# Mutating a nanobody against anti-sigma F factor

The target is anti-sigma F factor from Bacillota, possibly a single domain of it.

Target sequence: MDYTYQGSICSDLGLVKNFVENILERLDKVIDDKDAIFEIKLIINELIINSIFHGNKYIESKKVQLGIELKNNKLVIYVKDEGTGIHYDFESYNPMELKCRGRGLVLVEGLSDELILDRNTVTAVKYLS

Starting nanobody: QVQLVESGGGLVQPGGSLRLSCAASGIILSNTDTGWYRQAPGKQRELVARSNYYGDTLYADSVKGRFTISRDNDKSTVYLQMNSLKPEDTAVYYCNIVDVVDFGGPDIDSWGQGTQVTVSS

This is the structural model for those sequences.
């Protein structure tokens, strides 16, 4: 059960609905678990919203790049914006640093198995059963 | 149906203050990202301030320290407090509201009709 997607969207919240719905229609064909699909929708929405608000600062010409990789029931979702990012101390991770990048990432952490913050890229990893 | 009505604009002297209001009906304001934009004659509309539904805020560099966006979810109203006004702040100000919890609604990206702010020297 392998799937890959790469796409981009301008920093315009009005475009997010259709962008995400098209992605979910394709994922629904390869993932049978409807609860997982709903959680993936929440993850993708919050990652994109975080990049538009905190990364790109609502500058409409700046893009959010989305990648999705599914292999061997390991789902990797990453979002890259055109922001400057924040320095992230890998060894001193805590939830308060997630609040500095936006409270929506707390939801993403709760819905995923791993959350990786690396400058202007946020990656969520979710193992499907 | 979402309806947005801006008010509180007017004529003010430099250094003065105004408080803009955006009354929203037909939407749950606590689910929304809200913002204020402005457009001066002959110029493109520009972002002034935004607030997401978590309460984080963003301001254009030209208004930082002078303007404050806020909201009252119980009154379904978004505010822009404008202090230390300058002639360069003269524009029509627009309220924007986007429902970011339920992107499936028919009016997910709503705009008001605008309110004029004039700062005359």

Numbering runs sequentially along each chain. Every structure and binding outcome here is computed, not measured.

The starting binder sits on a largely helical surface. In CDR1, D33 rests on target L13 and hydrogen bonds to loop residue Y58. In CDR2, R50 also engages target Y58, N52, D56 and L58 gather around target F53, and Y53 and Y54 hydrogen bond to target E46. CDR3 lays V98, V100 and F103 on a patch that includes target L13, V16 and I49. Each design is made from the best so far, the incumbent.

## D56G and F103Y

D56G with F103Y yields a much looser predicted binder, with no reliable pose. Glycine removes a side chain that hydrogen bonds to target H54, while tyrosine adds a hydroxyl to a ring lying against target V16, K17, N45 and I49. Either could be responsible.

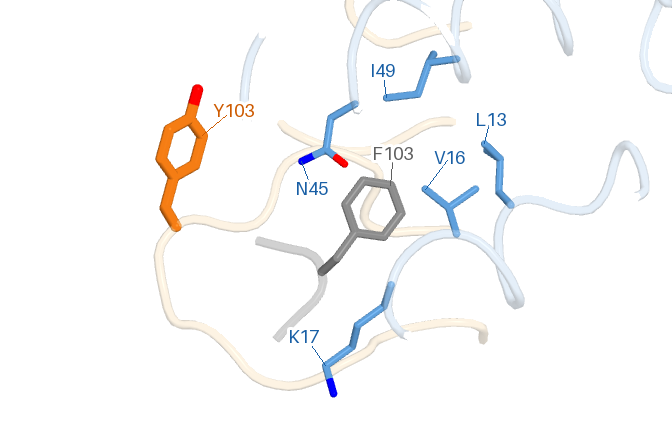
F103Y overlaid on the earlier pose near target V16, K17, N45 and I49, with the old side chain gray, the new one orange and target residues blue. Throughout, dashed lines are the polar contacts of just the one model drawn; the description keeps to bonds found in a majority of the models.

## S51D, L58Q and F103Q

Think of S51D, L58Q and F103Q as a large predicted downgrade to binding. No convincing pose emerges. Binder L58 covers target F53 and K57, and S51 grazes F53. Making both more polar while removing the F103 ring plausibly sacrifices too much hydrophobic contact.

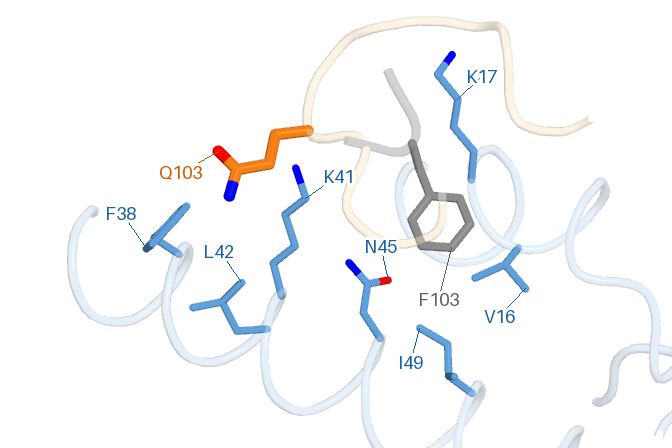
F103Q overlaid on the earlier pose near target V16, K17, N45 and I49.

## N52V

With N52V in place, the binder is predicted to underperform the incumbent, and its pose is uncertain. Asparagine lies against target F53. Valine is more hydrophobic, but its branched shape may fit this spot less well than the flat amide.

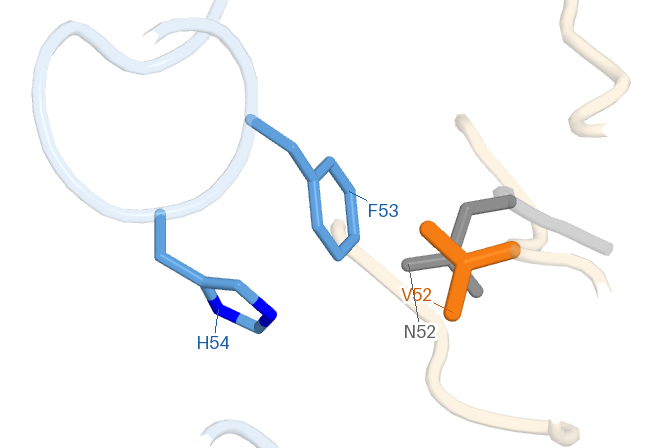
N52V beside target F53 and H54.

## Y53R

Predicted binding goes up with Y53R. The tyrosine's hydrogen bond to target E46 becomes a salt bridge, and pairing opposite charges at this helical site likely explains the gain. This design becomes the incumbent.

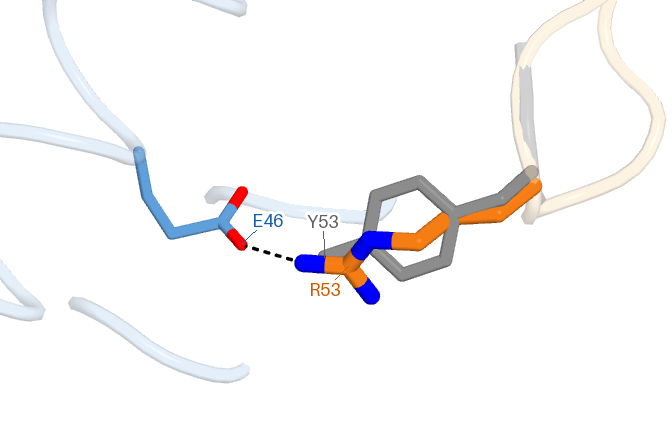
Y53R beside target E46.

## R50V and G55W

R50V and G55W make the modelled hold far looser, leaving no dependable pose. Valine cannot reproduce the arginine's hydrogen bond to target Y58, and tryptophan adds bulk where glycine only brushes target R103. Lost bonding, crowding or both may be at work.

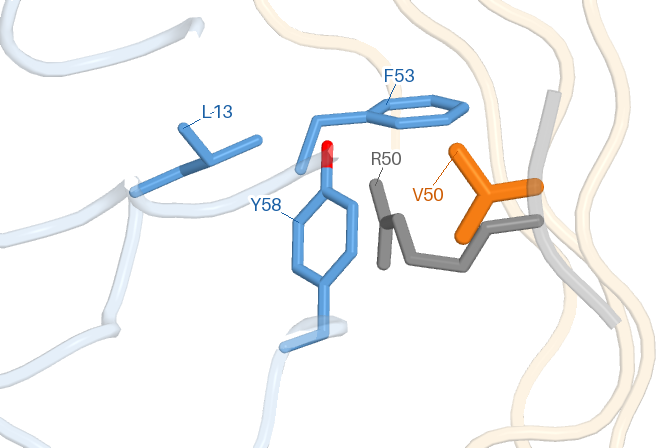
R50V near target L13, F53 and Y58.

## N52L, G105D and P106Q

Against N52L, G105D and P106Q, the incumbent remains by far the better predicted binder. The new pose is unresolved. Binder G105 hardly reaches target K17 and P106 has no lasting contact. Losing the N52 amide beside target F53 is a suspect, as with valine, but CDR3 may also change shape.

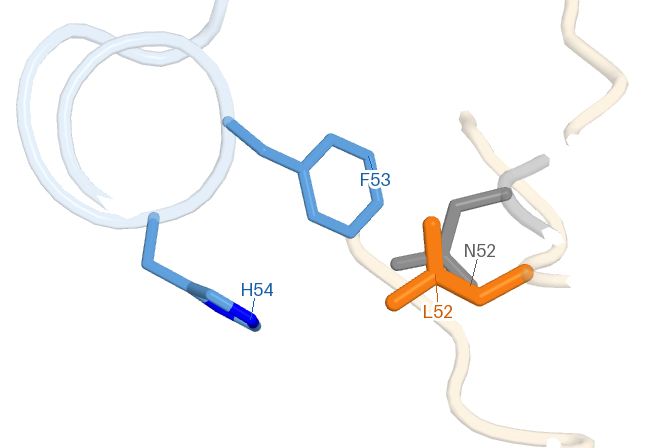
N52L beside target F53 and H54.

## R53S and V100I

R53S with V100I yields a looser predicted binder. Serine gives up the salt bridge to target E46, and isoleucine, although larger, fails to keep valine's contact with target I49. Binder F103 also leaves target K17. The missing charge pair probably contributes, though it is not isolated here.

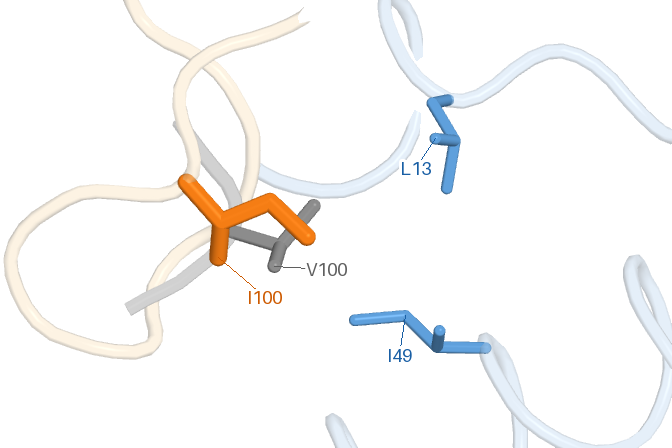
V100I near target L13 and I49.

## Y54L, T57I and F103S

Y54L, T57I and F103S amount to a steep downgrade in computed binding, without a trustworthy pose. Binder Y54 hydrogen bonds to target E46, rests on target R103 and G104, and bonds to R103 through the backbone. Leucine lacks its hydroxyl and ring, and serine strips the ring from binder F103. T57 only skims target F53, so the aromatic losses seem likelier causes.

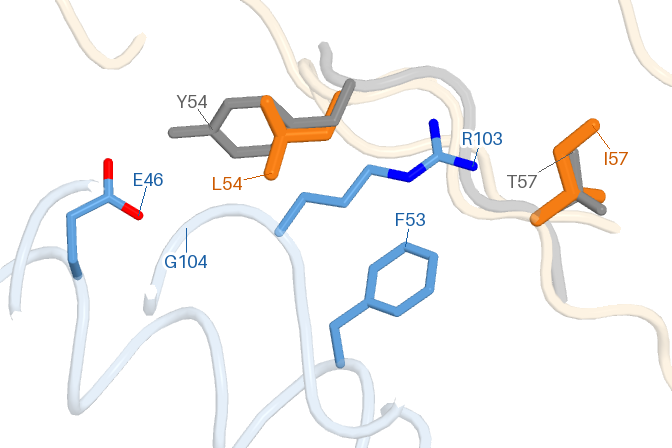
Y54L and T57I overlaid on the earlier pose near target E46, F53, R103 and G104.

## G105S

With G105S, the binder is predicted to match the incumbent. Serine, like glycine, only grazes target K17, so this edge position seems to have room for a small side chain. The mutation is not kept.

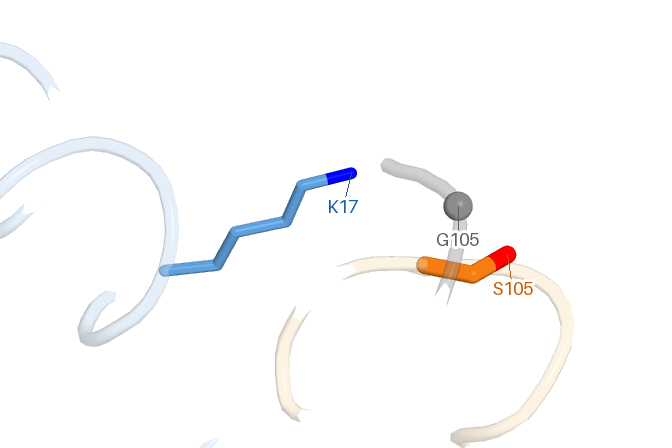
G105S near target K17.

## D56T and P106N

Predicted binding drops sharply with D56T and P106N, and no clear pose remains. In the incumbent, D56 touches target F53, hydrogen bonds to H54 and forms a salt bridge with R103. Neutral threonine cannot supply that charge. Binder P106 has no regular partner, though replacing it could loosen CDR3.

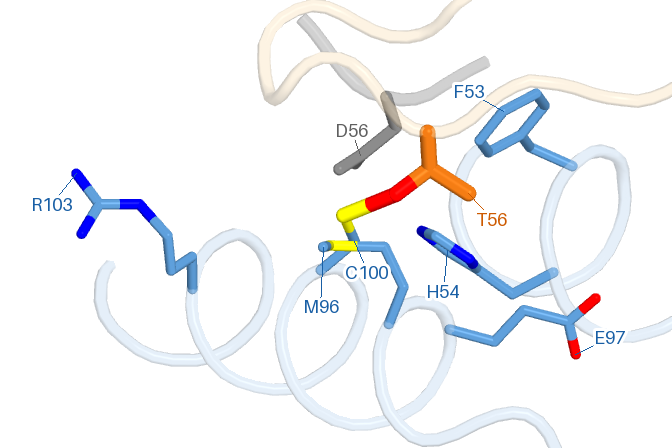
D56T near target F53, H54 and R103.

## V100R and P106I

V100R and P106I loosen the modelled hold despite new contacts. R100 keeps target I49 and pairs with E46, I106 settles on target L13, V16 and I49, and binder D107 pairs with target K17. However, binder F103 loses target V16 and K17, and D33 loses its bond to target Y58. The new contacts apparently do not repay the rearrangement.

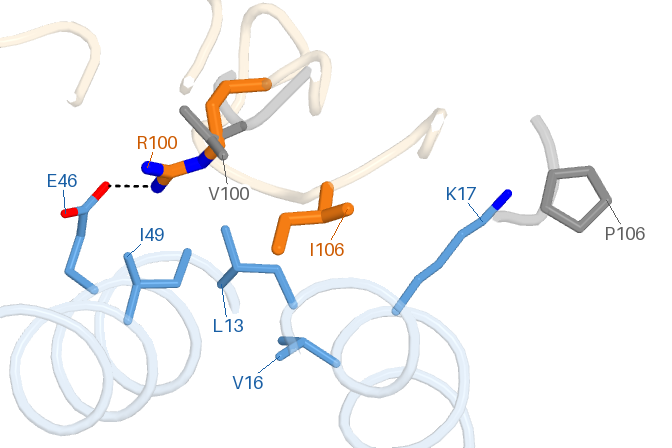
P106I and V100R near target L13, V16, E46 and I49, with the old binder overlaid on the new pose.

## V98Q and D109G

V98Q with D109G is expected to match the incumbent as a binder. Glutamine still lies against target L13, and glycine removes a negative charge near target D12. Both may be minor, or their effects may cancel. Neither is kept.

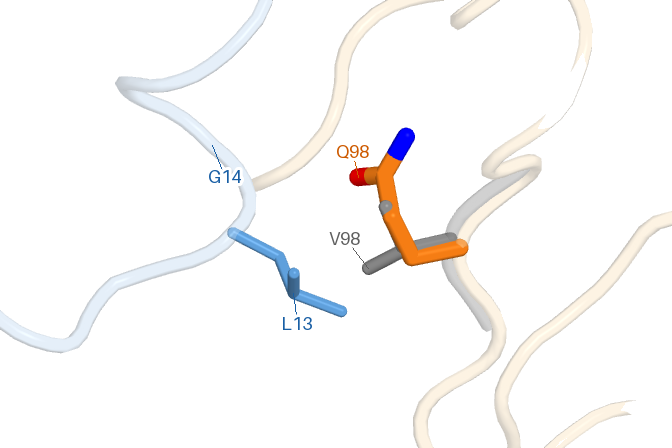
V98Q beside target L13 and G14.

## D33G

D33G alone yields a far looser predicted binder, with no settled pose. Glycine loses the side chain that rests on target L13 and reaches toward Y58, and may make CDR1 more flexible. This aspartate looks like an anchor.

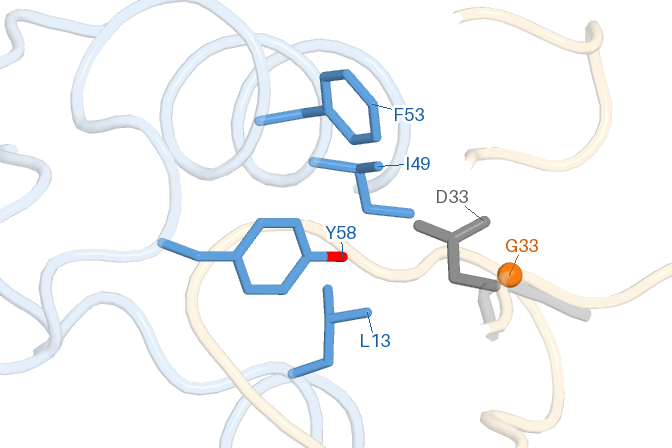
D33G overlaid on the earlier pose near target L13, I49, F53 and Y58.

## D56L, G105K and D109K

Think of D56L, G105K and D109K as a major predicted downgrade. The pose is again unreliable. Leucine can neither hydrogen bond to target H54 nor pair with R103. K105 puts positive charge near target K17, while K109 reverses a charge near target D12. Their separate effects are unknown.

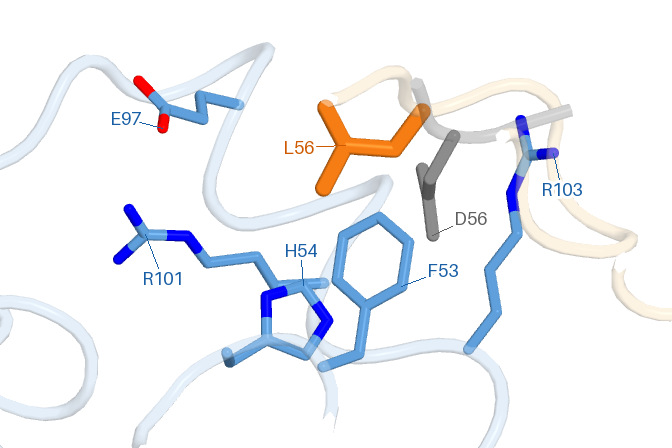
D56L near target F53, H54 and R103.

## G104D

With G104D in place, the binder is predicted to stay level with the incumbent. Glycine only brushes target K17, and aspartate lands near the like-charged target E21. Any repulsion seems small, but nothing is gained and glycine stays.

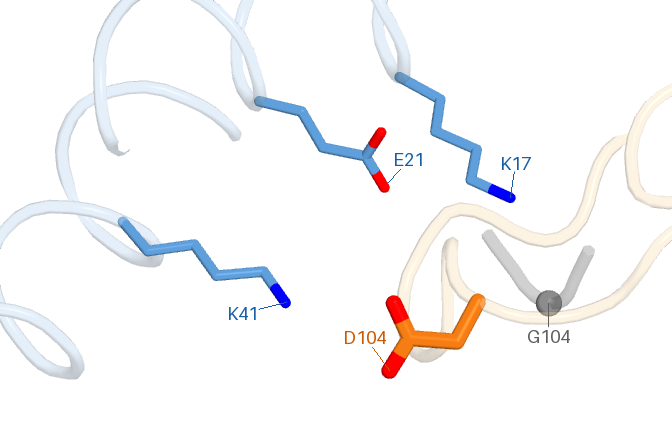
G104D near target K17, E21 and K41.

## V98P, F103L and D107F

Computed binding falls steeply with V98P, F103L and D107F, leaving no credible pose. Proline constrains the backbone where valine meets target L13. Leucine stays hydrophobic but lacks the ring that spans target V16, K17, N45 and I49. D107 has no stable contact to lose. The damage cannot be assigned to one mutation.

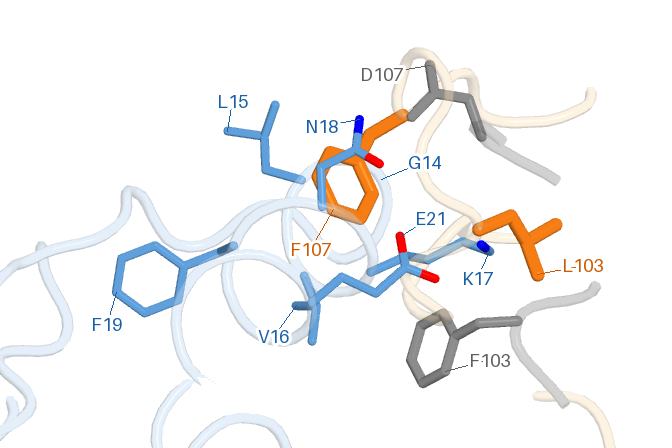
F103L and D107F overlaid on the earlier pose near target V16, K17, N18 and E21.

## D56E, D102N and I108Q

D56E, D102N and I108Q tighten the predicted hold. Glutamate keeps the contacts with target F53 and H54, reaches G102, and trades the R103 salt bridge for packing and a hydrogen bond to that residue's backbone. Q108 meets target K17, which isoleucine does not hold in the incumbent, while position 102 remains unengaged. The longer acid may help, but the credit is shared. All three mutations enter the incumbent.

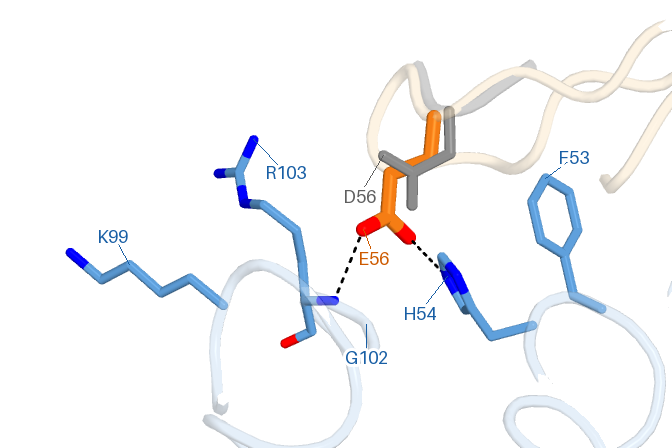
D56E near target F53, H54, G102 and R103.

## V101L and D109K

With V101L and D109K, the incumbent is outperformed in predicted binding. L101 just reaches target N45, where valine has no firm contact. K109 has no steady partner, giving up a contact with target G14 but removing the like charge near D12. Elsewhere, framework R45 pairs with target E60, V100 makes a backbone hydrogen bond to target N45, and N102 replaces F103 against target K17. The gain may therefore be indirect. Both mutations are kept.

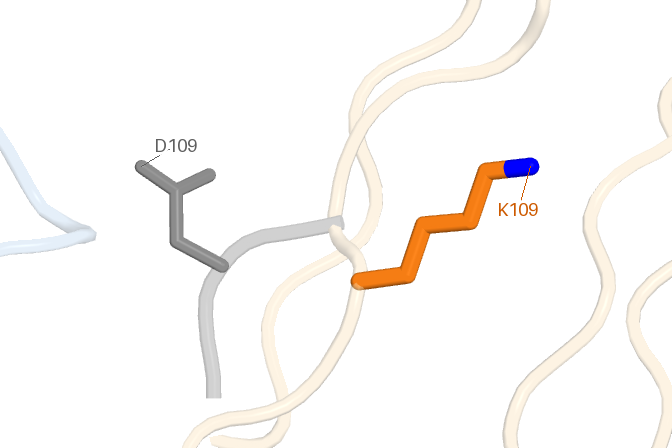
D109K with the old binder overlaid on the new pose and no target residue close enough to draw.

## The resulting design

The best design carries Y53R, D56E, V101L, D102N, I108Q and D109K. It is predicted to bind far better than the start, with a confidently modelled interface.

Final sequence: QVQLVESGGGLVQPGGSLRLSCAASGIILSNTDTGWYRQAPGKQRELVARSNRYGETLYADSVKGRFTISRDNDKSTVYLQMNSLKPEDTAVYYCNIVDVLNFGGPDQKSWGQGTQVTVSS

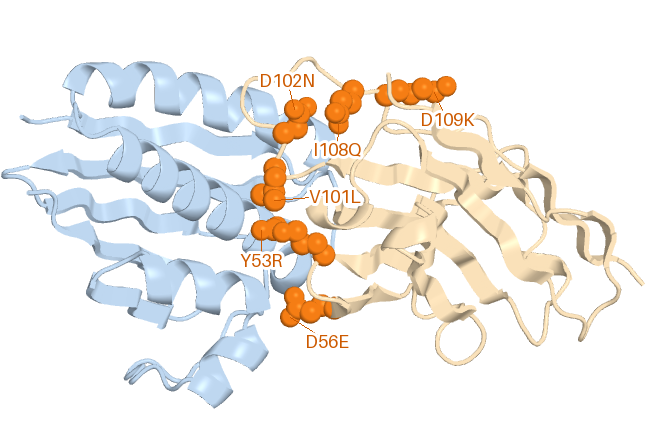
The whole complex, with the target pale blue, the binder pale orange and side chains that differ from the start as orange spheres.

## What this target wants

The predictions favor a positive charge at binder position 53, facing target E46, along with aspartate at 33 against target L13 and asparagine at 52 against target F53. Single mutations support these three choices.

Combined mutations give less direct support for an acid at binder position 56 near target H54 and R103, R50 on target Y58, Y54 at target E46, and L58 on target F53. In CDR3, the predictions favor compact V100 on target I49 and the F103 ring, which ends up against target K41, L42 and N45. Binder D107 and framework R45 add salt bridges to target K17 and E60, while binder G104 and G105 make backbone bonds to target E21 and K17.

The predictions argue against making binder position 52 hydrophobic, neutralizing 56, enlarging 100, or replacing D33 or F103. The CDR3 edge appears more forgiving, and the best design has no acid at 109 near target D12. Added contacts are not expected to help if they displace those already holding the binder in place.